The target was a pyridoxamine 5'-phosphate oxidase N-terminal domain-containing protein from Bacillota: MNKNIEAILNTNNLCVLCTEHEGYPYCSLMTFTLGKDNKTLYMVAIDDSKKYKNIALNPNVSILMDNRQSLGKASKNEIMSITFEGYNEAIDQEKSEEGKKILLEKHPDLYEIIQNPKCVLLSIRLKAYKLLMGPTNSEEGYI

The starting design was a 79-residue minibinder: HIMIDFYEAVVAAARAQSDSPPVRELIRLIEGDLREAKAHLRRIDATGGRNSEYDEREMAEYMDQASRHIPKLAFYAWQ

The site combined strands, helices and loops. From the binder's first helix, Ile2, Met3, Phe6 and Val10 lay against target loop residues Arg68, Gln69 and Leu71 and strand residues Leu14 and Leu29. The third helix covered a largely hydrophobic target surface that included Thr31, Val44, Ile46, Leu110 and Ile113, along with the acidic Asp109. The binder's tail reached target Ser28 and Leu29, and Ser49 through Lys51. Every structure and binding verdict here came from computation, not measurement.

Round 1 changed binder phenylalanine 6 to tryptophan and glutamine 79 to glutamate, and predicted binding went down. Trp6 kept the packing against target Leu14 and Arg68, but terminal Glu79 only grazed the surface, losing backbone hydrogen bonds to target Ser49 and Lys50. That loss may have mattered, although neither substitution was tested alone. The starting design remained the template, the best design so far and the basis for the next round.

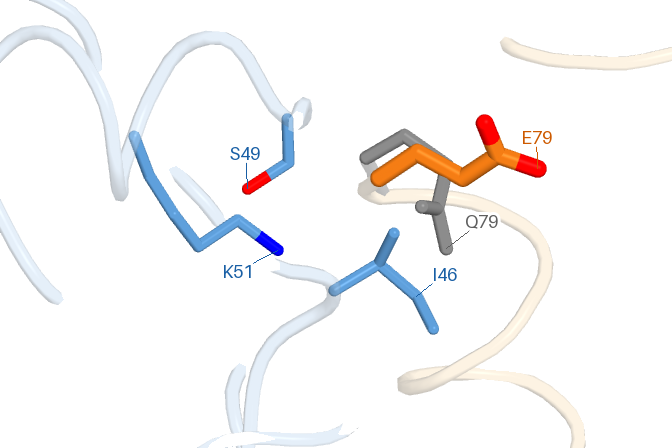
Glutamine 79 to glutamate, with the old side chain gray, the new one orange, and target Ile46, Ser49 and Lys51 blue. In every panel, a dashed line is a polar contact in that particular model; the description keeps to bonds found in a majority of the models.

Round 2 changed lysine 72 to leucine in the third helix, and the calculation suggested poorer binding. Leucine kept target Asp109 and Ile113 as partners and added Leu110, while binder Pro71 lost target His107. Extra hydrophobic contact apparently did not repay the removal of a positive charge beside an aspartate.

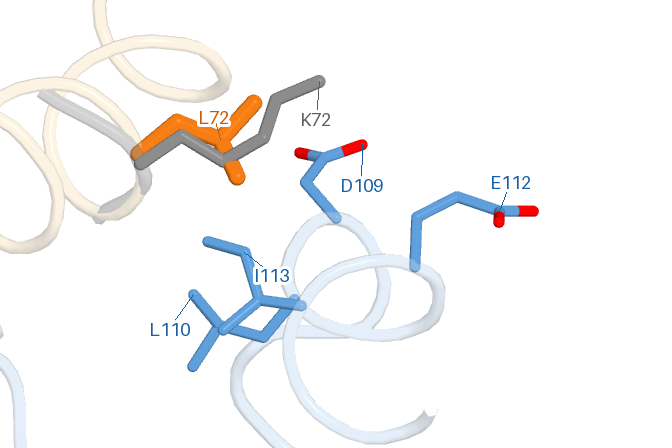
Lysine 72 to leucine, beside target Asp109, Leu110 and Ile113.

In round 3, the proline 71 to valine variant gained predicted affinity and became the template. Like proline, valine sat against target Thr31, His107 and Leu110, but its backbone also hydrogen-bonded to Thr31. Proline has no amide hydrogen to donate, so restoring one plausibly helped. Elsewhere, binder Arg68 met target Asp109, and binder Gln79 lost its bond to target Ser49.

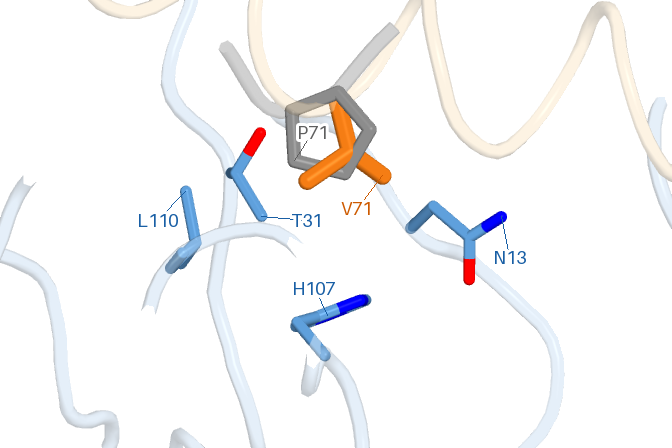
Proline 71 to valine, beside target Thr31, His107 and Leu110.

With methionine 3 to glutamine and valine 71 to isoleucine, the round 4 binder was expected to bind more avidly than the template. Gln3 still touched target Gln69 and added hydrogen bonds to the backbones of target Gln69 and Leu71, while Ile71 kept valine's contacts. The binder's first two residues also gained a hold on target Gly72 and Ala74, though the third helix shed some packing. Closer pairing with the loop may explain the gain, but the credit could not be divided. Both substitutions were carried forward.

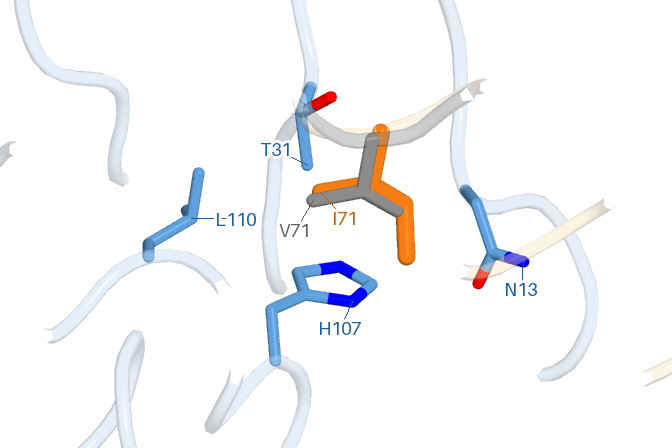
Valine 71 to isoleucine, beside target Thr31, His107 and Leu110.

Round 5 changed tryptophan 78 to valine in the tail, and predicted binding fell sharply. Tryptophan had rested on target Ser28 and Leu29. Valine kept Ser28 and the backbone bond to target Lys51 and picked up target Tyr26, but both it and binder Val10 lost Leu29. A small branched side chain probably could not cover this strand as the broad indole had.

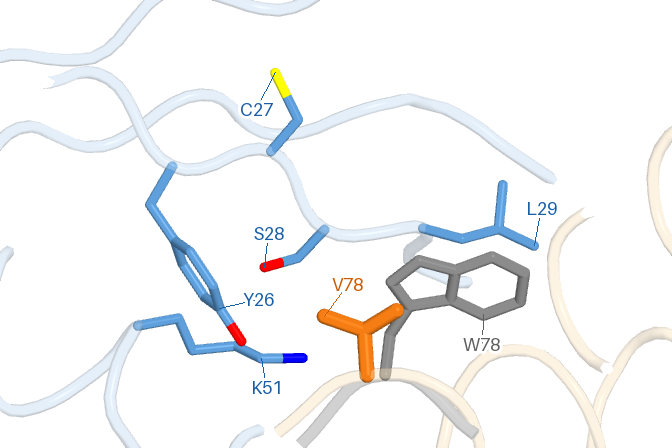
Tryptophan 78 to valine, beside target Tyr26, Ser28, Leu29 and Lys51.

For round 6, modelling isoleucine 2 to leucine with alanine 74 to leucine suggested much poorer binding. In the template, Ile2 lay along the target loop and binder Ala74 touched target Leu29. The variant could not be placed reliably, so crowding by the larger residue at 74 was only a conjecture.

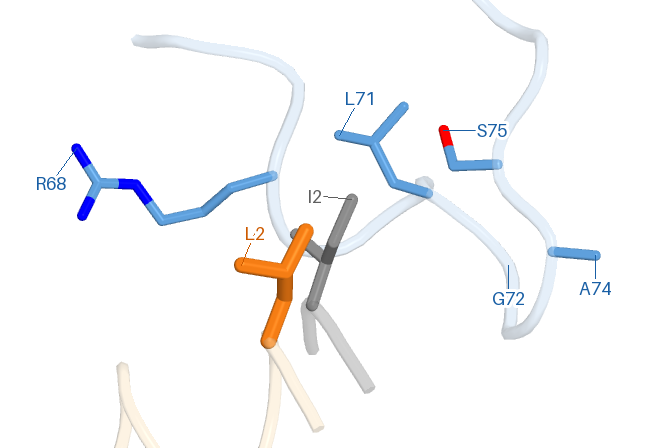
Isoleucine 2 to leucine, beside target Arg68, Leu71, Gly72 and Ala74.

The round 7 variant, with isoleucine 2 to histidine, glutamine 3 to tyrosine and tryptophan 78 to glutamine, lost a great deal of predicted affinity. No trustworthy arrangement of the complex emerged. Hydrophobic residues facing target Leu71 and Leu29 had both become polar, which may have loosened both ends of the binder at once.

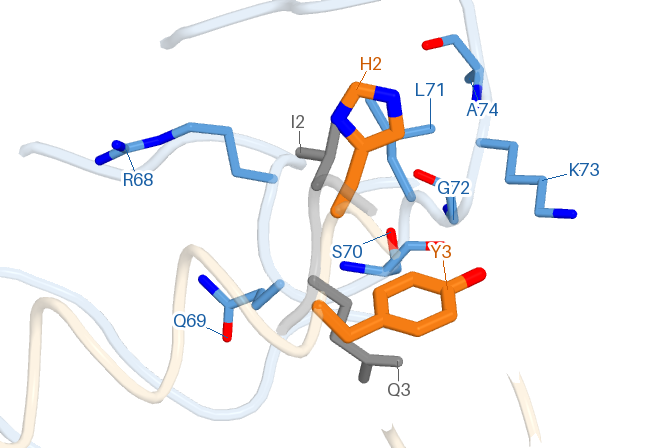
Glutamine 3 to tyrosine and isoleucine 2 to histidine, overlaid on the earlier design's pose beside target Arg68 through Ala74.

With isoleucine 71 to tyrosine, the round 8 binder was expected to bind far less avidly than the template. Tyrosine kept target Thr31 and His107, reached Leu14 and hydrogen-bonded to Asn13, but left Leu110. Meanwhile, binder His1 and Ile2 let go of target Gly72. The rigid ring may have shifted the binder, buying local contacts at the loop's expense.

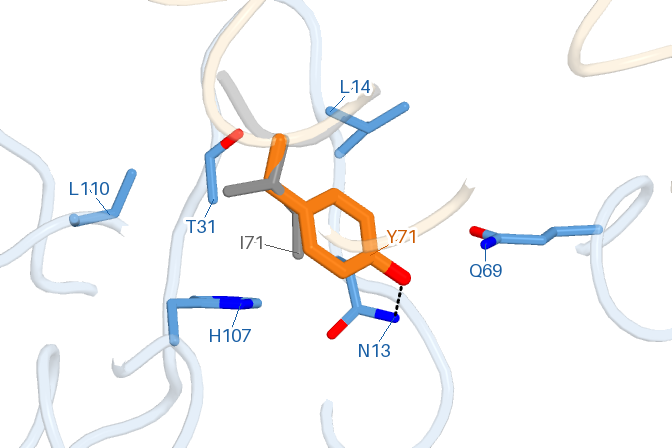
Isoleucine 71 to tyrosine, beside target Asn13, Leu14, Thr31 and His107.

Round 9 changed leucine 41 to isoleucine and lysine 72 to methionine, and computed binding dropped steeply. Position 41, in the second helix, lost a marginal contact with target Lys73. Met72 stayed against target Asp109 without a complementary charge, and the binder's N-terminus lost contacts with target Gly72 and Ala74. Either substitution could have contributed.

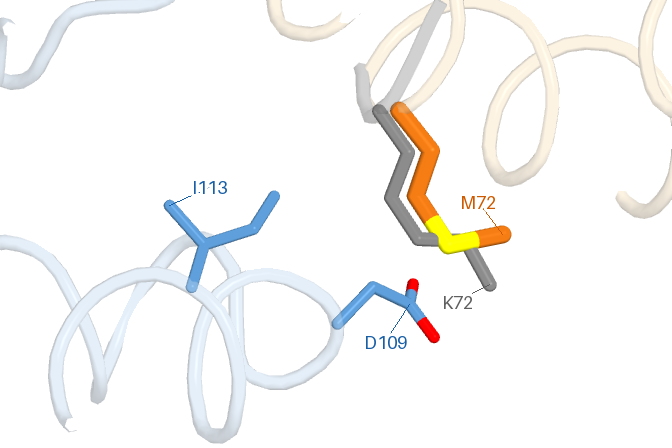
Lysine 72 to methionine, beside target Asp109 and Ile113.

Round 10 combined histidine 1 to aspartate, lysine 72 to tyrosine and glutamine 79 to tyrosine, and the prediction pointed to much weaker binding. The original residues had met target Gly72, Asp109 and Lys50, respectively. Position 72 again lost its charge, but the modelled complex was too uncertain to reveal a cause.

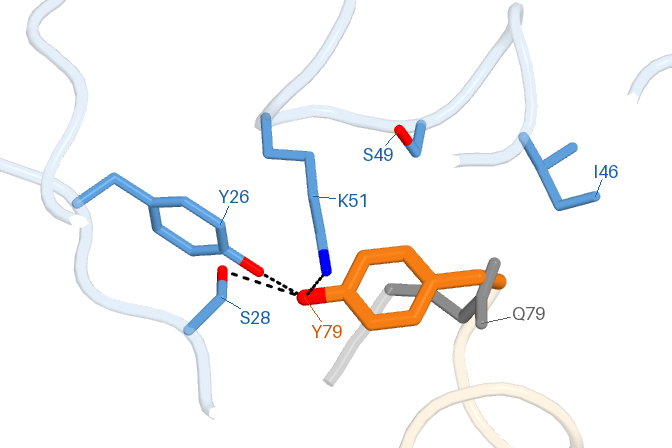
Glutamine 79 to tyrosine, beside target Tyr26, Ile46, Ser49 and Lys51.

In round 11, the variant with phenylalanine 6 to alanine, isoleucine 71 to leucine and glutamine 79 to methionine suffered a large loss of predicted affinity. It had no dependable placement on the target. Alanine removed the ring that had covered target Leu14, Arg68 and Gln69, a plausible cost that could not be separated from the other substitutions.

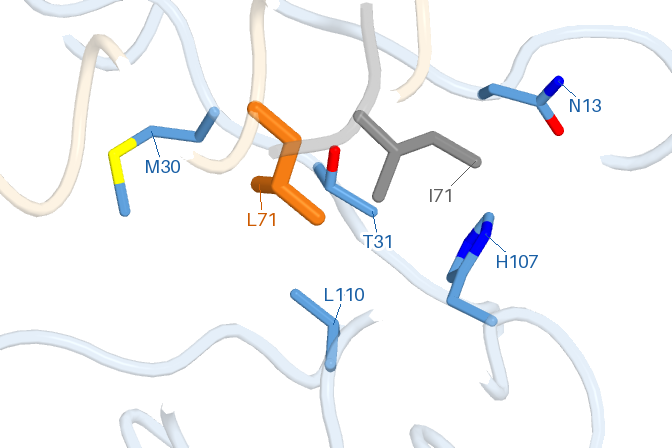
Isoleucine 71 to leucine, beside target Asn13, Thr31, His107 and Leu110.

With isoleucine 2 to leucine and lysine 72 to arginine, the round 12 binder was predicted to bind less avidly than the template. Leu2 traded target Arg68 for Ile79 and kept its backbone bond to target Gly72. Arg72 remained on target Asp109 and preserved the charge. Side-chain shape may have mattered, but the contacts did not clearly explain the decline.

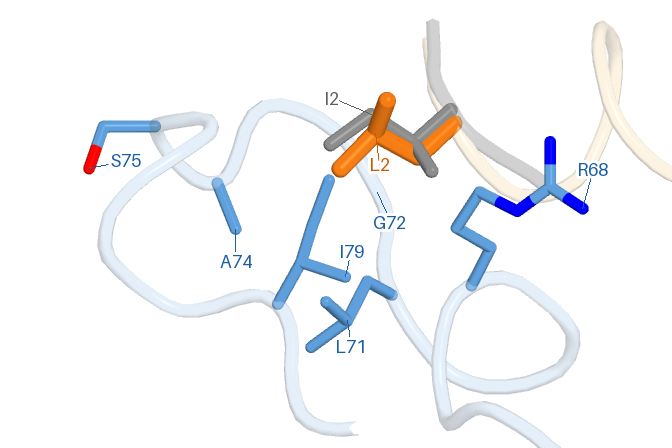
Isoleucine 2 to leucine, beside target Arg68, Leu71, Ala74 and Ile79.

Round 13 changed histidine 1 to glutamine and isoleucine 2 to glutamine, and modelled binding went down markedly. Gln1 found no lasting partner, and Gln2 merely brushed the target. Backbone bonds to target Gly72 and Leu71 disappeared, as did a salt bridge from binder Asp45 to target Lys73. Nonpolar packing here probably supported the surrounding polar contacts.

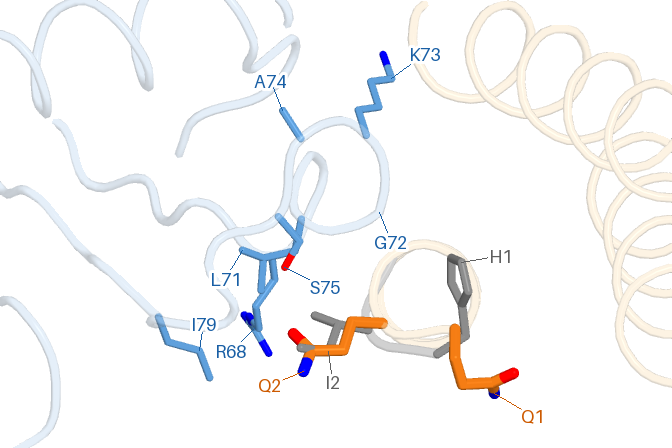
Histidine 1 to glutamine and isoleucine 2 to glutamine, beside target Arg68, Leu71, Gly72 and Lys73.

For round 14, modelling proline 22 to glutamate suggested essentially unchanged binding. Neither residue at this second-helix position engaged the target consistently, which fitted the neutral result. The template kept its proline.

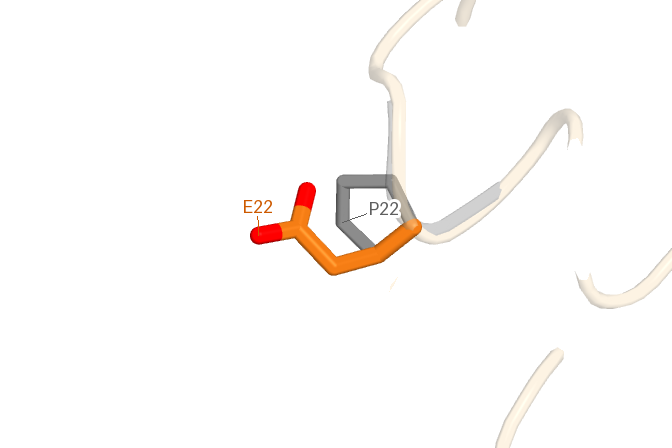
Proline 22 to glutamate, with no target residue near enough to draw.

The round 15 variant, with histidine 1 to phenylalanine, aspartate 33 to asparagine and isoleucine 71 to methionine, gained predicted affinity and became the template. Phe1 extended the contact with target Gly72 to Lys73, while position 33 stayed off the interface. Met71 kept target Thr31 and His107 and exchanged Leu110 for Asn13 and Leu14. Tyrosine had made a similar exchange, but this time the loop contacts survived, perhaps because methionine is flexible. No substitution could be credited alone.

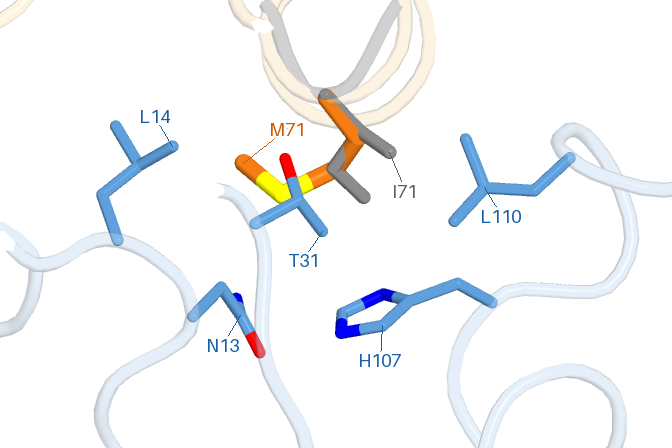
Isoleucine 71 to methionine, beside target Asn13, Leu14, Thr31 and His107.

With arginine 68 to glutamate in the third helix, the round 16 binder was expected to bind less avidly than the template. Both side chains touched target Asp109, but glutamate brought a negative charge close to that carboxylate. Repulsion was the likely cost, and arginine was retained.

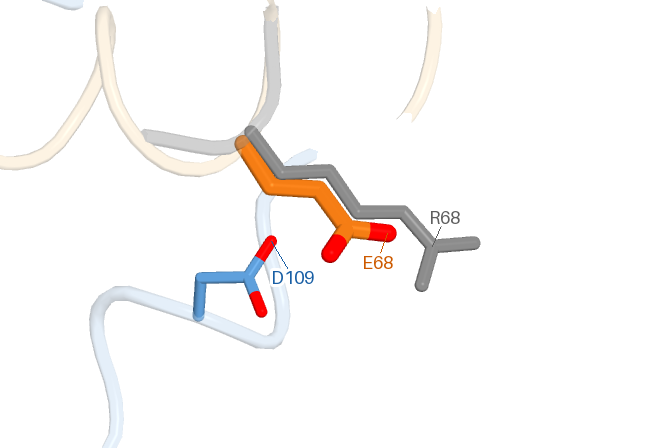
Binder arginine 68 to glutamate, beside target Asp109.

The best design was therefore that of round 15, predicted to bind far better than the start, with a confidently modelled interface. It differed from the start by Phe1, Gln3, Asn33 and Met71: FIQIDFYEAVVAAARAQSDSPPVRELIRLIEGNLREAKAHLRRIDATGGRNSEYDEREMAEYMDQASRHIMKLAFYAWQ

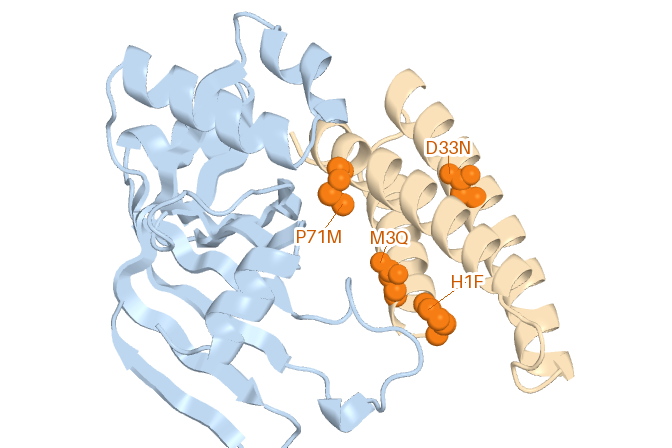
The final complex, with the target pale blue, the binder pale orange and side chains that differ from the start as orange spheres.

Overall, the predictions favored a binder whose N-terminus followed the target loop from Arg68 to Lys73, with aromatic Phe1, branched hydrophobic Ile2 and hydrogen-bonding Gln3, supported by acidic Asp45. Over the target's strands they favored retaining the binder's aromatic residues, most clearly Trp78. Phe6 was changed only in combination, and Phe75 was never tested.

At binder position 71, the predictions favored a nonaromatic hydrophobic residue whose backbone could bond to target Thr31. Near target Asp109, they favored the positive charges of binder Arg68 and Lys72. They argued against proline or tyrosine at binder position 71, a small residue at 78, an acid at 68, an uncharged residue at 72 and polar replacements for Ile2, although those last were tried only alongside other substitutions.